Substitutions in a nanobody against a Streptomyces Ig-like domain-containing protein

The target was an Ig-like domain-containing protein from Streptomyces: MLLLLELAAHTLTDLVVWVGGKALDRSLSARRVAAFRRGETVRLRCRYRLGAQAPAMRRGTLALSRSGAELRPGGGSAGVRLAGPVSAVSGGGRGGTSLSCTAVPEGGGGTPVEVLLTTWDVELVRLVAGTVSGRR

The starting nanobody, numbered sequentially like the target, was: QVQLVESGGGLVQAGGSLRLSCAASGSISRIEFGGWYRQAPGKQRELVAAILGDTILKYADSVKGRFTLSRDNAKNTVYLQMNSLKPEDTAVYYCNVLADDDYWGQGTQVTVSS

Predicted complex (target, then binder):
């Protein structure tokens, strides 16, 4: 009986969070897309993993503007430019949309990076991909 | 000036199949995002399917299991395979791609008769 109650409670909580989160996600995403279209810099909280062998994602901020996309590791104001090509990571979705792209430091070269955005909104994801690719 | 060209639309009986194609009329860079949208008369446009790179982002719930979005990198083309078509799928289908620029097609009519 106790285990069944715990399973039921987890299931109900997950459903409420999932449904409410998608509606909030759509509303917030629409505001961000509109702000970007007005020429504003849009800042998105994210998690990221630099390199294929990194064990865990770290917190960061993705800054989007007409001049490009910049990944800023948590706690710092310095960032690295992101570049395409961009793809989604298959099977993601529990925490949002995970994108694969390249971090390009000054001086060239590139490091694979995976960026987890806390959104499932296709229009915002499309905007991010376009900005990262420099196709604006 | 470059335009997207949608093809493969038309009239089909319920239960039938169509394959939509979306390609540029001229040279564009490699497609990174591909999306199909549809709009039925008197309704708002809805997303049908989207792909980013080689990974599907989303299918609309109403088409899951029946429609397959794919791309051909060699031809720089995006496809929507539509199986088990229903009258409710009747709409104008629009292609959107993100490459060197943001391109939209003019739409192709899909009509599914009962």
């Amino acid at each position: 009986m106790l285990l069944l109650l715990e399973l039921a409670a987890h299931t109900l909580t997950d459903l409420v969070v999932w449904v409410g989160g998608k509606a909030l996600d759509r509303s917030l995403s629409a505001r961000r897309v509109a702000a970007f279209r007005r020429g504003e810099t849009v800042r998105l909280r994210c998690r990221y993993r630099l390199g294929a062998q990194a064990p865990a994602m770290r917190r960061g901020t993705l800054a989007l503007s007409r001049s490009g996309a910049e990944l800023r590791p948590g706690g710092g104001s310095a960032g690295v430019r992101l570049a395409g090509p961009v793809s989604a990571v298959s099977g993601g979705g529990r925490g949002g949309t995970s994108l694969s792209c390249t971090a390009v430091p000054e001086g060239g070269g590139g490091t694979p990076v995976e960026v987890l955005l806390t959104t499932w909104d296709v229009e915002l994801v499309r905007l991010v991909a376009g900005t990262v690719s420099g196709r604006r | 000036q470059v335009q997207l060209v949608e093809s493969g639309g038309g009239l089909v009986q319920a239960g039938g199949s169509l394959r939509l194609s979306c390609a540029a009329s001229g040279s564009i860079s490699r497609i990174e995002f591909g999306g199909w949208y549809r709009q039925a008369p008197g309704k708002q446009r809805e997303l049908v399917a989207a792909i980013l790179g080689d990974t599907i982002l989303k299918y609309a719930d109403s088409v899951k299991g029946r429609f397959t979005l794919s791309r051909d990198n060699a031809k720089n083309t995006v496809y929507l395979q539509m199986n088990s078509l229903k009258p409710e799928d009747t709409a104008v289908y629009y292609c959107n791609v993100l490459a060197d620029d943001d391109y939209w097609g003019q739409g192709t009519q899909v009509t599914v008769s009962s």

All structures and binding effects described here were computed, not measured.

The first variant was p.Asn96Trp, in the binder's CDR3, where Asn96 hydrogen-bonded to Arg126 on a target helix. Its predicted binding was weaker than that of the reference, the best design so far, which here was the starting nanobody. The variant could not be placed reliably on the target. A bulky indole probably could not reproduce the small amide's bond to the arginine.

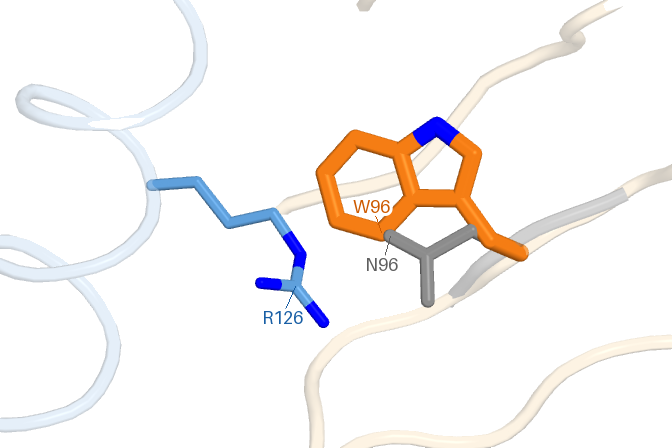
The p.Asn96Trp variant laid onto the reference pose near target Arg126, with the old side chain gray, the new one orange and target residues blue. Dashes in these pictures mark polar contacts in a single prediction; the text counts only contacts that most of the models share.

In p.Ser29Thr/p.Asp100Glu, both original residues, one in CDR1 and one in CDR3, only grazed the target's Arg135. Adding the pair was expected to weaken binding. No dependable pose emerged, and such faint contacts did not explain why two conservative changes should hurt.

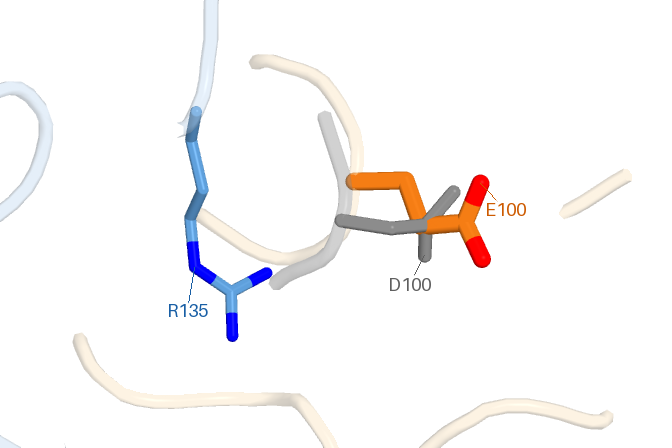
The p.Asp100Glu substitution beside target Arg135.

Next came p.Leu52Pro in CDR2. Leu52 lay against the target's loop residues Val86, Ser87 and Ala88 and its helical Ala129, and shared a main-chain hydrogen bond with Ala88. The predicted verdict was a loss, with the binding mode left uncertain. Proline lacks both leucine's reach and a backbone NH, so it could have disturbed the packing and the main-chain pairing together.

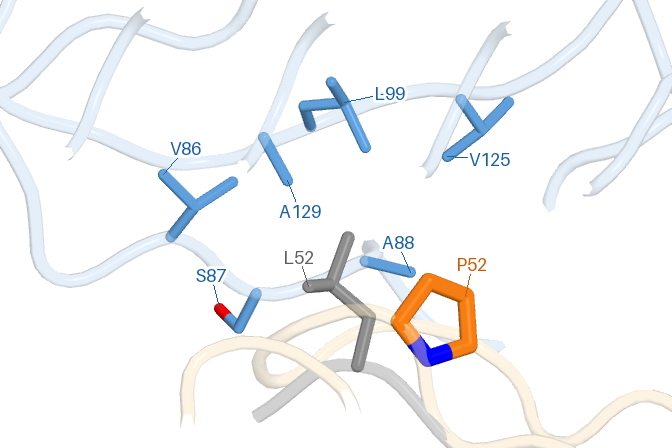
The p.Leu52Pro variant laid onto the reference pose, with target Val86, Ser87, Ala88, Leu99, Val125 and Ala129.

The neighboring substitution, p.Gly53Gln, replaced a glycine that brushed target Val86 and Ser87. This variant's modelled binding was weaker than the reference's, and its position on the target was unresolved. The CDR2 turn may have needed glycine's backbone freedom, or had little room for a side chain.

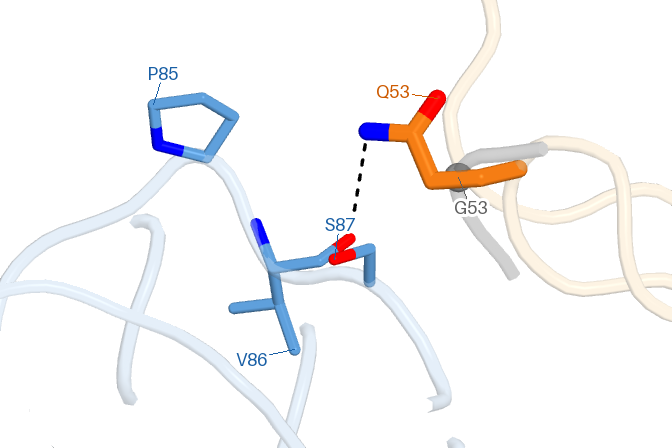
The p.Gly53Gln substitution near target Pro85, Val86 and Ser87.

The variant p.Leu52Ile/p.Thr55Met changed two CDR2 residues that met the same target loop. Alongside the Leu52 contacts, Thr55 rested on Ala88 and Ser90 and hydrogen-bonded to the Ala88 backbone. Together the substitutions were predicted to loosen binding, and they gave no trustworthy complex. Isoleucine branches closer to the backbone than leucine, and methionine is much longer than threonine, so either might have fitted poorly.

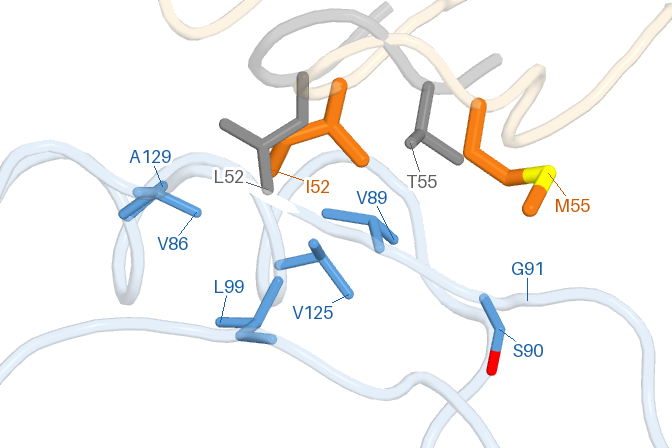
The p.Leu52Ile/p.Thr55Met substitutions with target Val86, Val89, Ser90, Gly91, Leu99, Val125 and Ala129.

In p.Leu52Ile/p.Leu98Ile, the same CDR2 change was paired with one at CDR3 Leu98, which leaned on target Arg135. The calculation returned a loss, again without a settled pose. Both changes preserved hydrophobicity and size, which suggested that shape mattered. Isoleucine at 52 was common to this variant and the previous one, but was never tested alone.

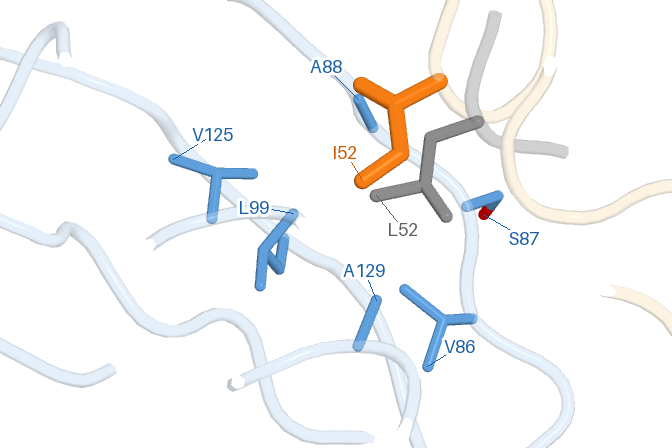
The p.Leu52Ile substitution among target Val86, Ser87, Ala88, Leu99, Val125 and Ala129.

The CDR1 variant p.Ser29Glu/p.Phe33Pro altered the serine at the edge of target Arg135 and a phenylalanine that lay across the target's helical Val122 and Arg126. Its computed binding fell below that of the reference, and no convincing arrangement was found. Losing the aromatic ring while constraining the backbone seemed the likelier cause, although the glutamate could have contributed.

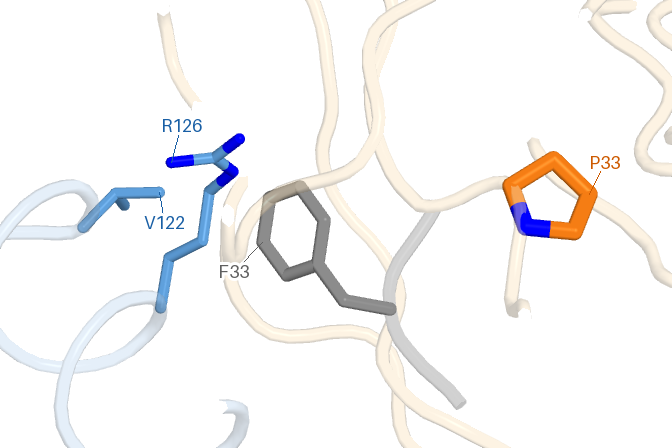
The p.Phe33Pro substitution, laid onto the reference pose beside target Val122 and Arg126.

With p.Asp102Gln, the change fell on the CDR3 aspartate that formed a salt bridge to target Arg126. Introducing glutamine was expected to make binding weaker. The model could not dock this variant with confidence. An amide can still hydrogen-bond but carries no charge, so the arginine probably needed an acidic partner.

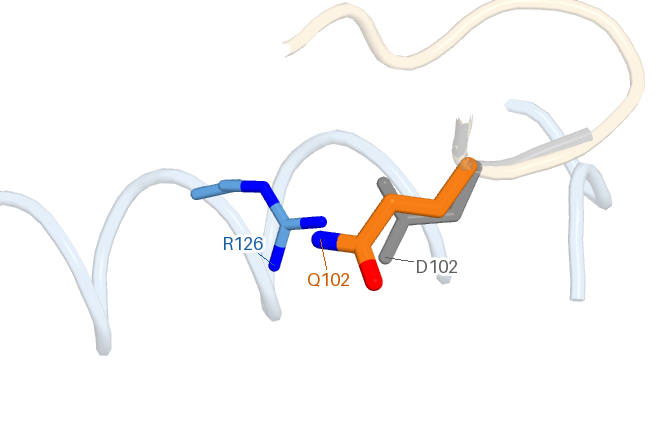
The p.Asp102Gln variant laid onto the reference pose at target Arg126.

Then came p.Glu32Ser in CDR1, where Glu32 packed against target Pro85 and hydrogen-bonded to target Ser133. The predicted verdict was a large gain, and this variant became the reference. Ser32 made no persistent contact with the target, so new interactions did not explain the result. Possibly the glutamate had paid more for shedding water beside a largely nonpolar patch than its hydrogen bond returned.

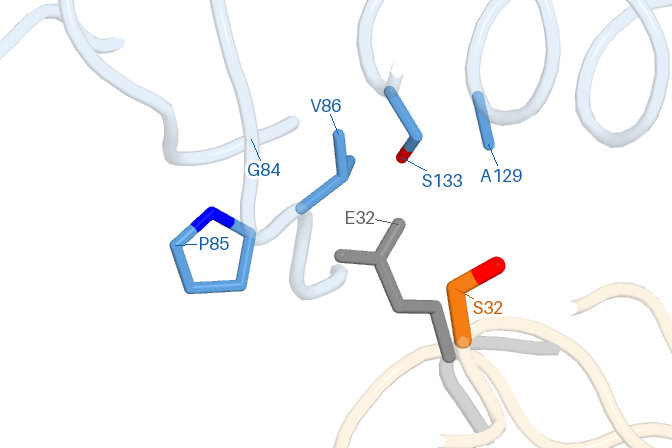
The p.Glu32Ser substitution with target Gly84, Pro85, Val86, Ala129 and Ser133.

On that background, p.Leu98Ala/p.Asp102Gly shortened two CDR3 residues. Leu98 now touched target Arg126 as well as Arg135, and Asp102 still held its salt bridge to Arg126. The variant's predicted binding was far weaker than the reference's, with no credible pose. It had given up both a nonpolar surface for the arginine side chains and the countercharge. That agreed with p.Asp102Gln, though the two substitutions' shares could not be separated.

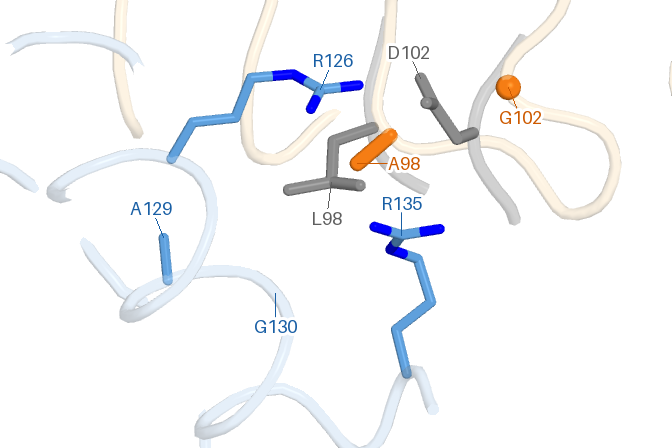
The p.Leu98Ala/p.Asp102Gly variant laid onto the reference pose, with target Arg126, Ala129, Gly130 and Arg135.

The substitution p.Asp101Arg reversed the charge of a CDR3 residue that had no lasting contact with the target. It was expected to leave binding about the same, and was not carried forward. Arg101 only skimmed target Arg135. Unlike its neighbor at 102, this position was apparently exposed enough for charge to matter little.

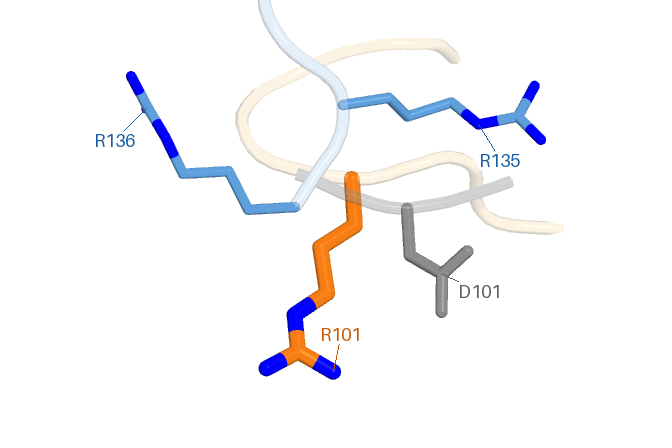
The p.Asp101Arg substitution near target Arg135 and Arg136.

In p.Leu52Gln/p.Lys58Phe, Leu52 was again taken from its site between the target's Val86 to Ala88 loop and Ala129. The other CDR2 residue, Lys58, lay on target Val122 with its positive charge near target Arg26. The computed verdict was a large loss, and the complex was poorly defined. Phenylalanine removed the like-charge pairing, but any benefit was presumably outweighed by its bulk or by a polar amide in leucine's nonpolar site.

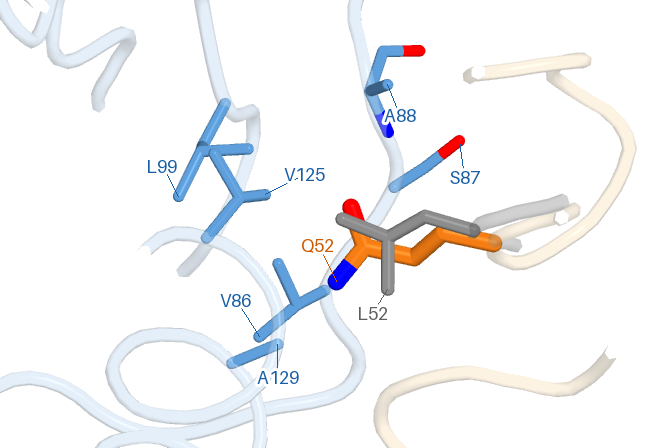
The p.Leu52Gln substitution, laid onto the reference pose among target Val86, Ser87, Ala88, Leu99, Val125 and Ala129.

The variant p.Thr55Val/p.Asp101Ser combined a change at the threonine that touched target Ala88 and Ser90, and bonded to the Ala88 backbone, with one at the uncommitted Asp101. Its modelled binding was stronger than the reference's, so it took over that role with both substitutions. Val55 packed on Ala88 without the hydrogen bond, Ser101 grazed target Arg135, and the binder's Leu98 lost its contact with target Arg126. Valine keeps threonine's compact shape, unlike the earlier methionine, and may have suited the alanine better. The contacts offered no clear explanation, however, and neither substitution was isolated.

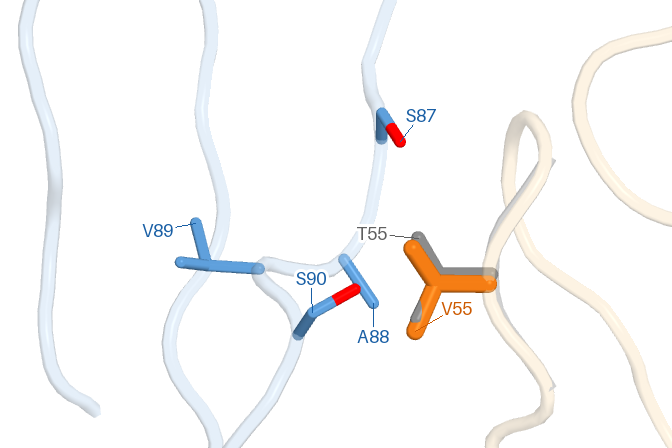
The p.Thr55Val substitution beside target Ser87, Ala88, Val89 and Ser90.

In p.Ser32Met/p.Lys58Glu, the outgoing serine lightly touched target Val86, while the lysine rested on target Val122. Adding the pair was predicted to tighten binding, and this became the reference. Met32 packed against target Pro85, Val86, Ala129 and Ser133, while the binder's Leu52 gave up its contact with Ala129. Glu58 kept the packing on Val122. Methionine plausibly filled the patch without bringing in the original glutamate's charge. Glu58 may also have eased repulsion from target Arg26, though no salt bridge appeared, and the gain belonged to the pair.

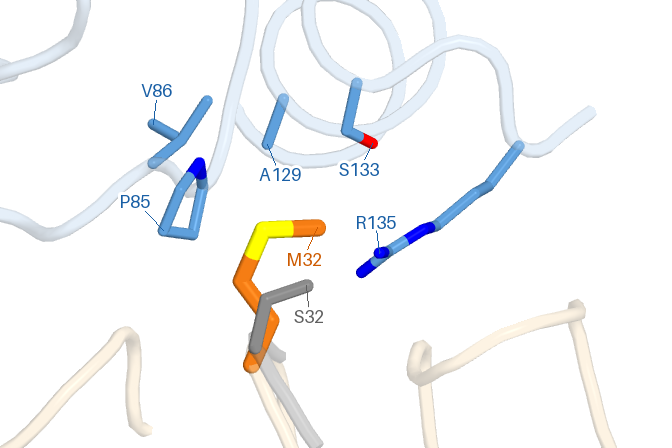
The p.Ser32Met substitution with target Pro85, Val86, Ala129, Ser133 and Arg135.

The substitution p.Gly53Asp returned to the CDR2 glycine, which now just reached target Ser87. The predicted verdict was a loss, and the reference stood. Asp53 packed on target Ser87 and Ala88 and hydrogen-bonded to the Ala88 backbone, and the binder's Leu57 gained a contact with Thr97 on a target strand. However, Met32 lost target Pro85 and Leu52 lost target Ser87. Taken with p.Gly53Gln, this suggested that a side chain here disturbed the surrounding fit, even when it made contacts of its own.

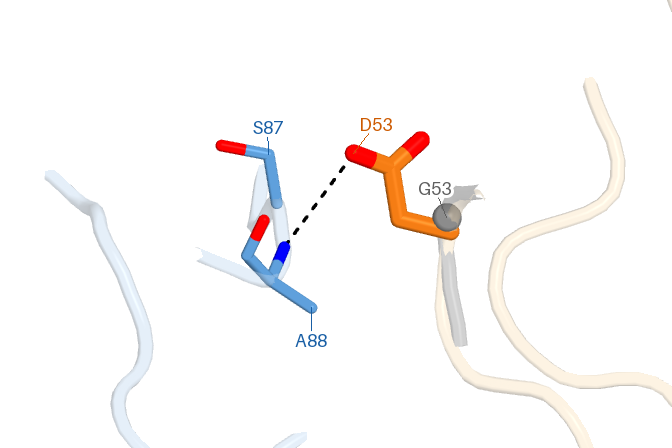
The p.Gly53Asp substitution against target Ser87 and Ala88.

The best design overall therefore carried p.Glu32Met/p.Thr55Val/p.Lys58Glu/p.Asp101Ser. Its predicted binding was far better than that of the starting nanobody, although the modelled interface was only moderately confident.

Its sequence was: QVQLVESGGGLVQAGGSLRLSCAASGSISRIMFGGWYRQAPGKQRELVAAILGDVILEYADSVKGRFTLSRDNAKNTVYLQMNSLKPEDTAVYYCNVLADSDYWGQGTQVTVSS

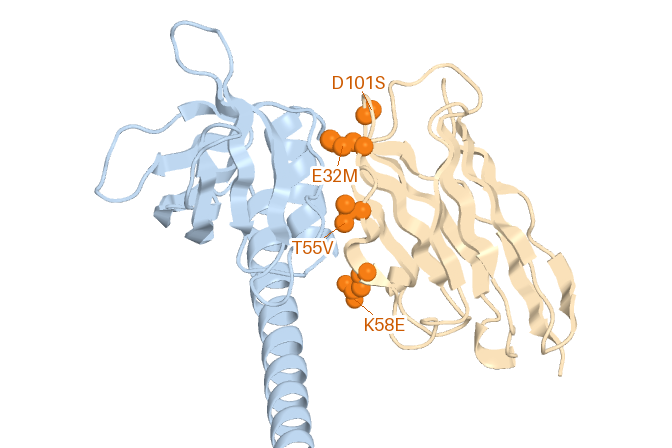
The whole final complex, with the target pale blue, the binder pale orange and side chains that differ from the start as orange spheres.

On the target's helical face, the predictions favored polar partners for Arg126, namely the small amide of Asn96 and the negative charge of Asp102, with Phe33 lying across Arg126 and Val122. The binder's Leu47, Ala50, Leu57 and Glu58 also covered Val122, and its framework Tyr37 hydrogen-bonded to target Glu123. Of these, only position 58 was varied, and glutamate and phenylalanine were each tried only in a pair. Leu98 supplied nonpolar packing against target Ala129 and Arg135, whereas binder position 101 appeared tolerant.

Along the target's Pro85 to Ser90 loop, the predictions favored uncharged, well-fitting binder residues: methionine at 32, leucine at 52, glycine at 53 and a compact side chain such as valine at 55. They argued against glutamate at 32, glutamine or aspartate at 53, bulk at 96 and losing the charge at 102. Every variant that replaced Phe33, Leu52 or Leu98 was also predicted to bind less well, although among these only proline at 52 was tested alone.